Side-chain replacements in a nanobody designed against a DUF2007 domain-containing protein

Target, from Bacteroidales bacterium CF: MDKWITILTSAYPQDILIPRSNLEANGIHTFLKDEFYNSVINIYPTSNVKLQVPEEEYQAAAEILTAAGYEILPKK

Starting nanobody: QVQLQQSGGGLVQAGGSLRLSCAASGRTSSRFPAGWFRQAPGKEREFVGGITGIRGTTTYADSVRGRFTISRDDAKATVYLQMNSLKPEDTAVYYCATPSIGYINLEGAPYDIWGQGTQVTVSS

Structure prediction before any mutation:
């Protein structure tokens, strides 16, 4: 199983669906990871959605999303 | 939910300086992208400048370039607008705003989250 790389994050889960759909329309495999966390000071959970792609597809995905105007996260 | 809390502002004489702050709460990234906007009475809201989330690239409207500087303190999840050489035509309500996703061009980005606004008045 190849490594999955986060390429975008969104504070609002519904907004990540547009770039996800763009990638899938271009044949890029995607995965959404929804992070859920609490803190001692802040007990209300919040979502931070991560759009992930396979490592071997990251460069193609980056070109697609950059052309669409998104500021993508660097490869890790 | 994400909220932006603005502070700073007030009355200043022409040629003076003022710093506005925009602090994010609600557990977003501490390196959030931000746009600054202003609206004078009877005028449309206009873009002043912005800072991108990942690279921290700043852009400015021509009317403020060289006088205003945007910076960010990641530890405090706060963006600043430093306004120097202020003119009476800078008088406006200033807003900070952030999009839910990072965009390369902040002037044209869709902004979903807005601060409450801060009055800046520059007297001659």
């Amino acid at each position: 199983m190849d490594k999955w790389i986060t390429i975008l994050t969104s504070a609002y889960p519904q907004d990540i669906l547009i770039p996800r759909s763009n990638l899938e329309a271009n044949g890029i495999h995607t995965f959404l990871k929804d992070e859920f966390y609490n803190s001692v000071i802040n007990i209300y959970p919040t979502s931070n959605v991560k759009l992930q792609v396979p490592e071997e597809e990251y460069q193609a995905a980056a070109e697609i999303l950059t052309a669409a105007g998104y500021e993508i996260l660097p490869k890790k | 939910q994400v909220q932006l809390q603005q502070s700073g502002g007030g009355l200043v004489q022409a040629g003076g300086s003022l710093r506005l702050s925009c602090a994010a709460s609600g557990r977003t990234s501490s390196r959030f992208p931000a746009g600054w906007f202003r609206q004078a009475p009877g005028k449309e809201r206009e873009f002043v400048g912005g800072i991108t989330g990942i690279r921290g690239t700043t852009t400015y409207a021509d009317s403020v370039r060289g006088r205003f500087t945007i910076s960010r303190d990641d530890a405090k999840a706060t963006v600043y607008l430093q306004m120097n050489s202020l003119k009476p035509e800078d008088t406006a309500v200033y807003y900070c705003a952030t999009p839910s996703i990072g965009y390369i061009n902040l002037e044209g980005a869709p902004y979903d989250i807005w601060g409450q606004g801060t009055q800046v008045t520059v007297s001659s």

The site comprised target residues in a strand (Leu8 to Ser10), a helix (Asp15, Ile16, Pro19) and loops, including Ala11, Tyr12, Glu35, Thr46, Asn48 and Gly69 to Pro74. Numbering runs sequentially along each chain, without an antibody scheme. All structures and outcomes were computed, and none was confirmed by experiment. Each variant was made from, and compared with, the best design so far, termed the incumbent.

The first replacement was I104V in CDR3, where Ile104 packed on target Thr66, Gly69, Tyr70 and Glu71. Predicted binding stayed about level, and the starting design was retained. Valine kept the backbone hydrogen bond to target Gly69 but packed only on Glu71, suggesting that the wider packing was dispensable.

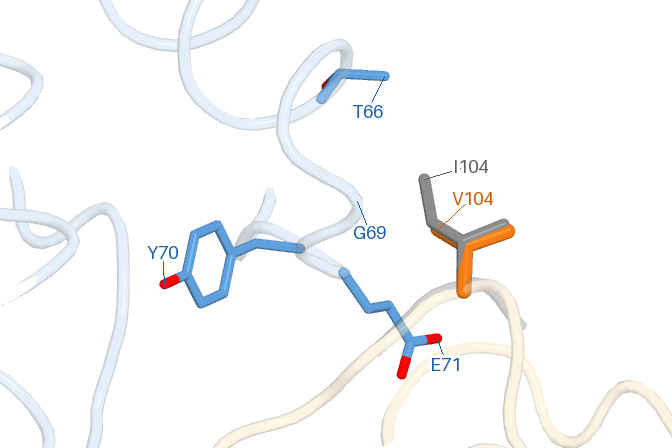
I104V beside target Thr66 and Gly69 to Glu71, with the old side chain gray, the new one orange and target residues blue. These views use one predicted model apiece and draw its polar contacts as dashes; only those that persist from model to model count as bonds in the text.

G53L, S100G and I104K were combined. The backbone of CDR2 Gly53 hydrogen-bonded to target Glu71, while CDR3 Ser100 bonded to target Ala11 and Asp15 and packed on Tyr12; Ile104 lay as before. The variant was predicted to associate far less readily. Leu53 and Lys104 kept their backbone bonds, but Gly100 bonded only to target Ser10, and binder Thr52 and Ile101 lost target Glu71 and Tyr70, respectively. Losing the serine's anchoring may have contributed.

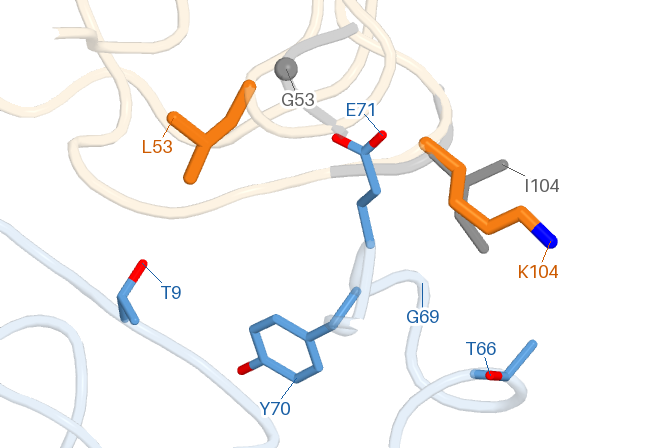
I104K and G53L with target Thr9, Thr66 and Gly69 to Glu71.

G102I, Y103F and D112T altered CDR3. Gly102 paired with the backbone of target Glu71, Tyr103 packed on target Tyr70, and Asp112 lay against target Tyr12 near Asp15. By prediction, this variant may well bind far less tightly. It could not be placed reliably on the target, so no contacts were available to explain the result.

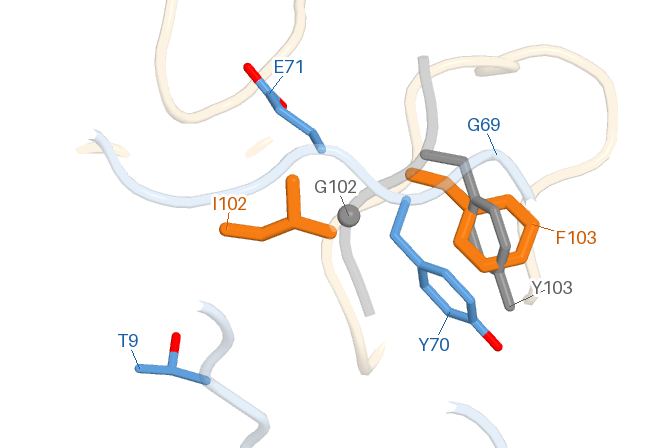
G102I and Y103F with target Thr9 and Gly69 to Glu71.

R55K replaced a CDR2 arginine whose backbone bonded to target Glu71. Computed binding was essentially unchanged, and the incumbent stood. Lysine preserved both that bond and the positive charge, which probably explains the tolerance.

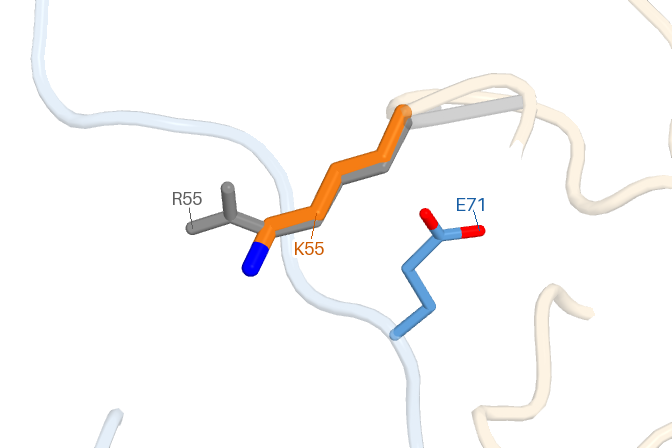
R55K beside target Glu71.

I54V shortened CDR2 Ile54, which packed on target Glu71 and Leu73 and bonded to Glu71 through its backbone. The variant was predicted to associate more readily and became the incumbent. Valine made the same contacts, leaving the gain unexplained, although the smaller branched side chain may have fitted more easily.

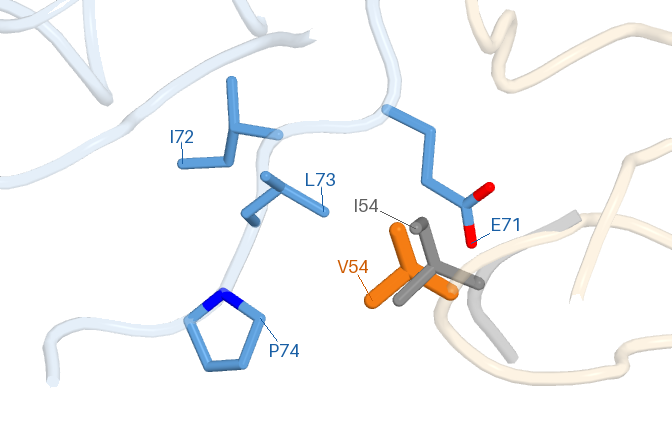
I54V beside target Glu71 to Pro74.

G53A, R55T, G102A and I104T followed together. The first three positions bonded to target Glu71 through their backbones, and Ile104 packed on target Thr66 and Gly69 to Glu71. This variant was expected to bind more tightly, and all four replacements were carried forward. The backbone bonds persisted, while Thr55 added a bond to target Glu71 and Thr104 one to the target Gly69 backbone. The hydroxyls or the less flexible alanines could have helped.

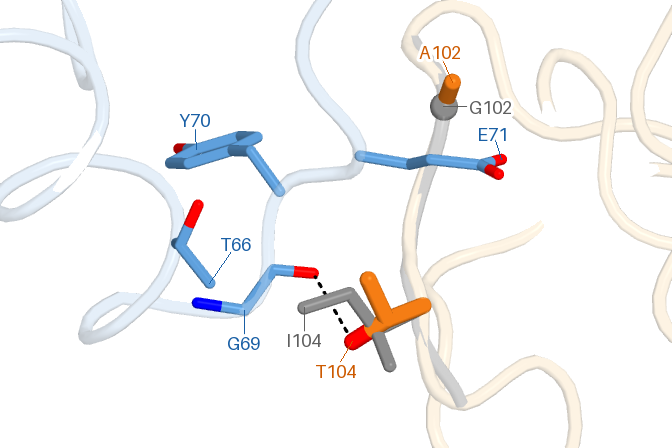
I104T and G102A with target Thr66 and Gly69 to Glu71.

Y103L, T104F and I113V changed CDR3 residues that packed on target Tyr70, Glu71 and Tyr12, respectively. Predicted binding fell sharply. Leu103 still met target Tyr70, and Phe104 traded the hydroxyl bond for broader packing. Binder Asp112 gained a bond to target Tyr12, but Val113 lost hold of that ring and Ile101 lost target Ile16. Poorer hydrophobic packing at these two points was a possible cause.

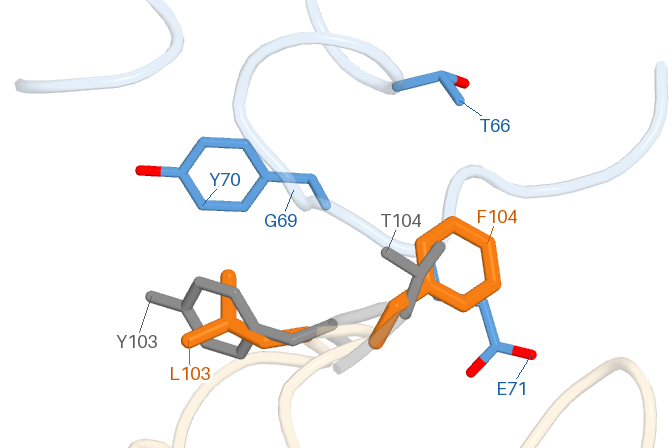
T104F and Y103L with target Thr66 and Gly69 to Glu71.

A102G reverted the alanine paired with the backbone of target Glu71. The variant was modelled to associate less readily, so alanine stayed. Glycine made the same bond, suggesting that the methyl group helped by restraining the loop.

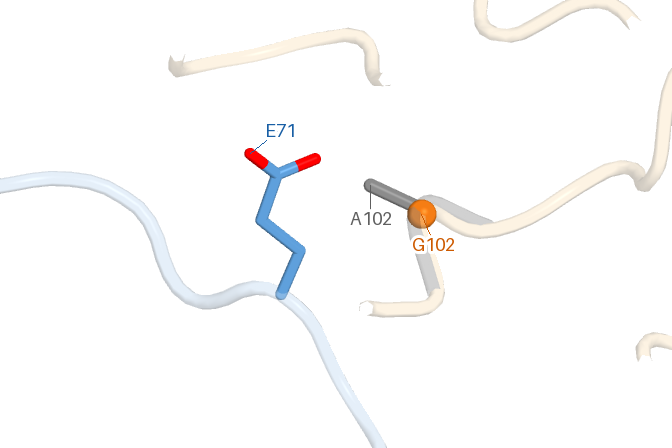
A102G beside target Glu71.

R27W replaced CDR1 Arg27, which had initially packed on target Thr46 but by now had no consistent contact. Taken alone, it was predicted to weaken binding. Tryptophan reached target Ala11 while binder Ile101 lost target Leu8, so the bulky ring may have disturbed more useful packing.

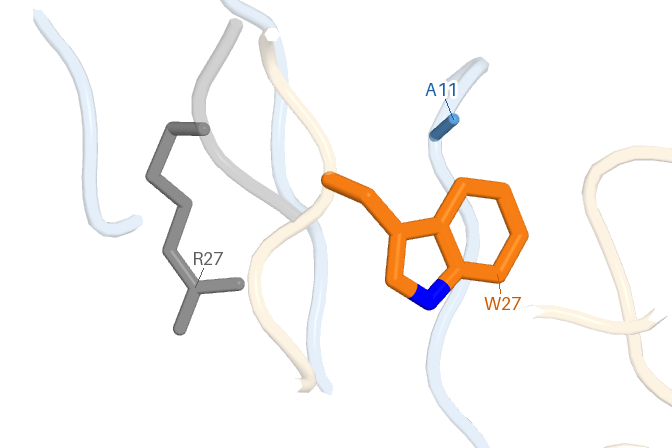
R27W beside target Ala11, with the old binder laid onto the new pose.

R27M replaced the same unengaged arginine. Predicted binding held steady, and arginine was retained. Methionine only grazed target Asn48, consistent with a peripheral position.

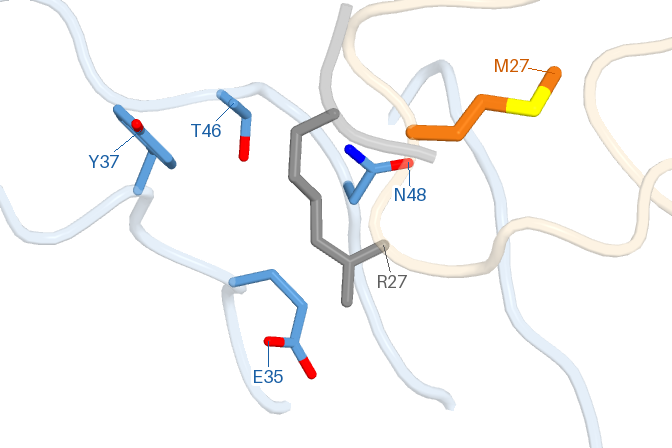
R27M with target Glu35, Tyr37, Thr46 and Asn48.

Y103M, T104S and I113L revisited the CDR3 residues lying on target Tyr70, Glu71 and Tyr12. The variant was computed to associate far less readily. The binder shifted, with Met103 on target Gly69 and Tyr70 and Ser104 still bonded to Gly69 but off Glu71. Binder Leu113 and Asp112 no longer packed on target Tyr12, and Ile101 again lost target Ile16. The shape of Ile113 may have mattered, although it was never changed alone.

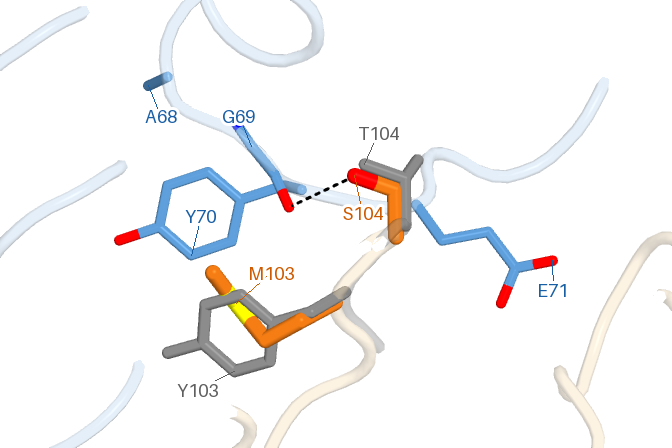
T104S and Y103M with target Ala68 to Glu71.

G26D, S100R and Y103R were combined. CDR1 Gly26 brushed target Thr46, Ser100 bonded to target Ala11 and Asp15, and Tyr103 lay on target Tyr70. The prediction was for much looser binding. Asp26 made no lasting contact, and Arg103 stayed on target Tyr70. Arg100 formed a salt bridge with target Asp15, but the Ala11 bond vanished and binder Ile101 lost target Leu8, Asp15 and Ile16. The long side chain at 100 may have dislodged its neighbor.

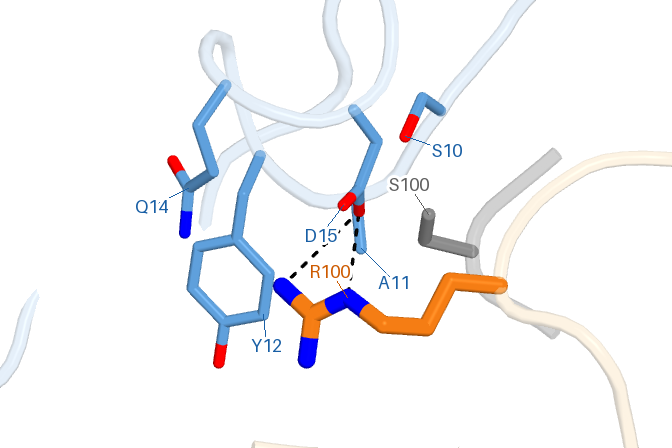
S100R with target Ser10 to Tyr12, Gln14 and Asp15.

T28S, Y103R and D112N came next. CDR1 Thr28 had no stable contact, Tyr103 packed on target Tyr70, and Asp112 touched target Tyr12 close to the like-charged Asp15. Predicted binding rose, and this variant became the incumbent. Ser28 bonded to target Glu35 and packed on Asn48, Arg103 kept target Tyr70, and Asn112 bonded to target Asp15. Exchanging repulsion for a hydrogen bond plausibly helped, but no replacement was isolated. Arg103 was evidently tolerable in this setting.

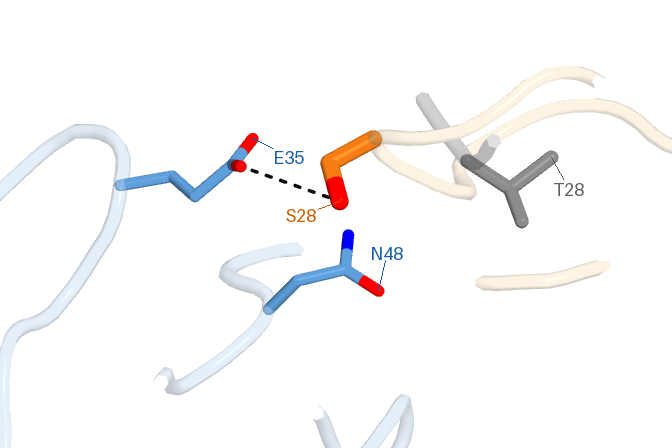
T28S beside target Glu35 and Asn48.

V54P replaced the valine that packed on target Glu71 and bonded to it through the backbone. The variant was predicted to associate far less readily. Proline kept the packing, but the backbone bonds from both 54 and Ala53 disappeared. Its lack of an amide hydrogen and its rigid ring probably disrupted the hold on the carboxylate.

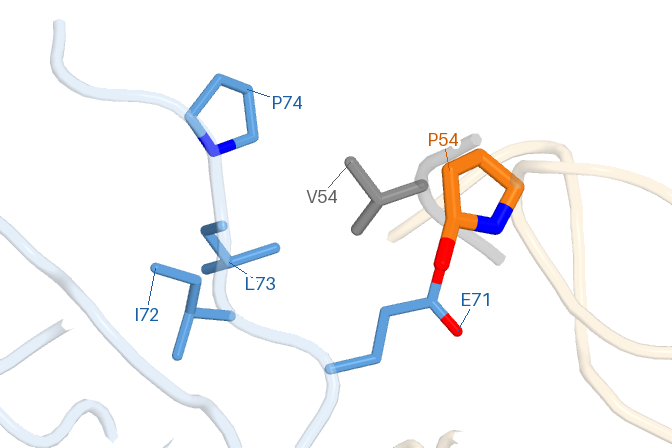
V54P beside target Glu71 to Pro74.

V54N, S100Y and N112G changed the valine on target Glu71 and the two residues bonded to target Asp15. This variant was expected to bind far less tightly. No dependable binding geometry emerged, so the cause remained uncertain, although both side chains bonded to Asp15 had been replaced.

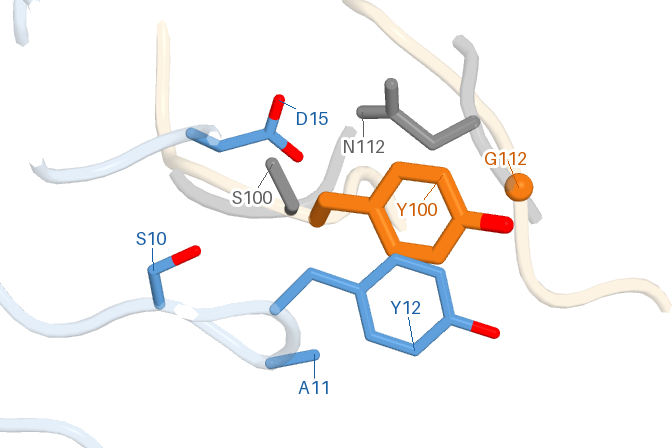
S100Y and N112G with target Ser10 to Tyr12 and Asp15.

T104I reverted the threonine that bonded to target Gly69 and packed on Glu71. Computed binding barely moved, and threonine stayed. Isoleucine lost the hydroxyl bond but regained packing on target Thr66, Gly69 and Tyr70, so the two kinds of contact appeared roughly interchangeable.

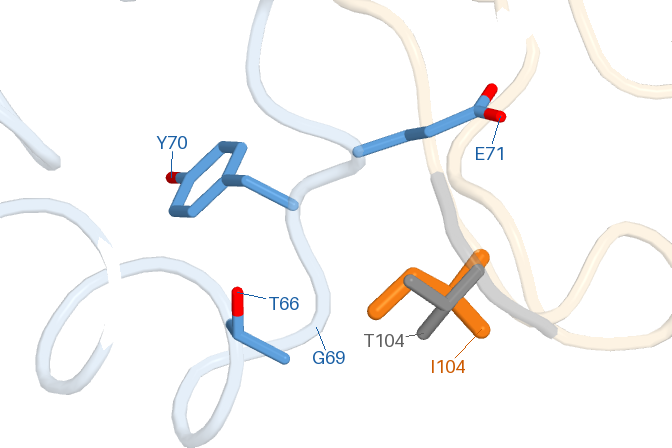
T104I beside target Thr66 and Gly69 to Glu71.

T55S, S100F and I101M were combined. Thr55 bonded to target Glu71, Ser100 bonded to target Ala11 and Asp15, and Ile101 packed on target Leu8, Ser10, Asp15, Ile16, Pro19 and Tyr70. The variant was modelled to associate far less readily. Ser55 kept its bonds, but Phe100 lacked the bond to target Asp15, Met101 missed target Leu8, and binder Asn112 and Ile113 left target Tyr12. Crowding by the phenyl ring was one possible reason.

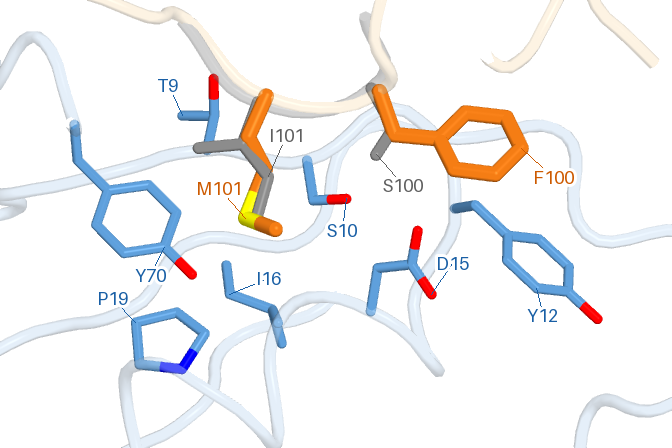
I101M and S100F with target Thr9, Ser10, Tyr12, Asp15, Ile16, Pro19 and Tyr70.

The best design overall carried T28S, G53A, I54V, R55T, G102A, Y103R, I104T and D112N. Its interface was modelled with confidence, and it was predicted to bind far better than the starting nanobody.

Final sequence: QVQLQQSGGGLVQAGGSLRLSCAASGRSSSRFPAGWFRQAPGKEREFVGGITAVTGTTTYADSVRGRFTISRDDAKATVYLQMNSLKPEDTAVYYCATPSIARTNLEGAPYNIWGQGTQVTVSS

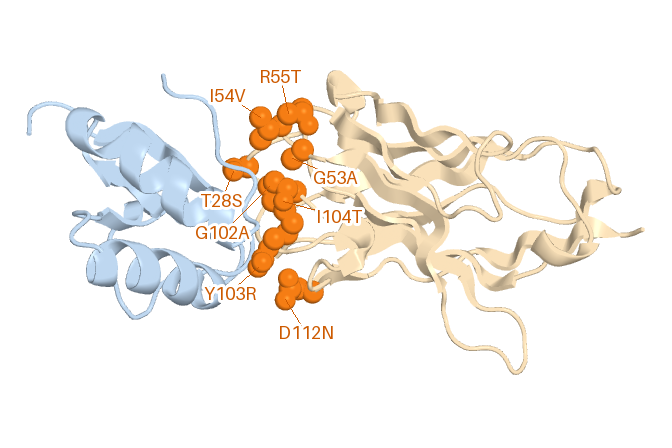
The final complex, with the target pale blue, the binder pale orange and side chains differing from the start as orange spheres.

The predictions favored a binder that surrounded target Glu71 with hydrogen bonds from positions 52 to 55, with valine preferred to isoleucine at 54 and proline avoided. In CDR3, they favored backbone pairing of 100, 102 and 104 with target Ala11, Glu71 and Gly69. Alanine was preferred to glycine at 102, while threonine, isoleucine and valine each served at 104. Ile101 supplied the broadest packing, between the target's strand, helix and Tyr70, and Ile113 rested on target Tyr12.

Target Asp15 appeared best met by small, neutral hydrogen-bond donors, Ser100 and Asn112, with Ser28 similarly serving target Glu35, although these preferences rested on combined replacements. Every variant that changed Ser100 or Ile113 fared far worse in prediction, always alongside other changes. The predictions thus favored keeping both and avoiding bulk, such as tryptophan at 27 or large side chains at 100, that could unseat Ile101.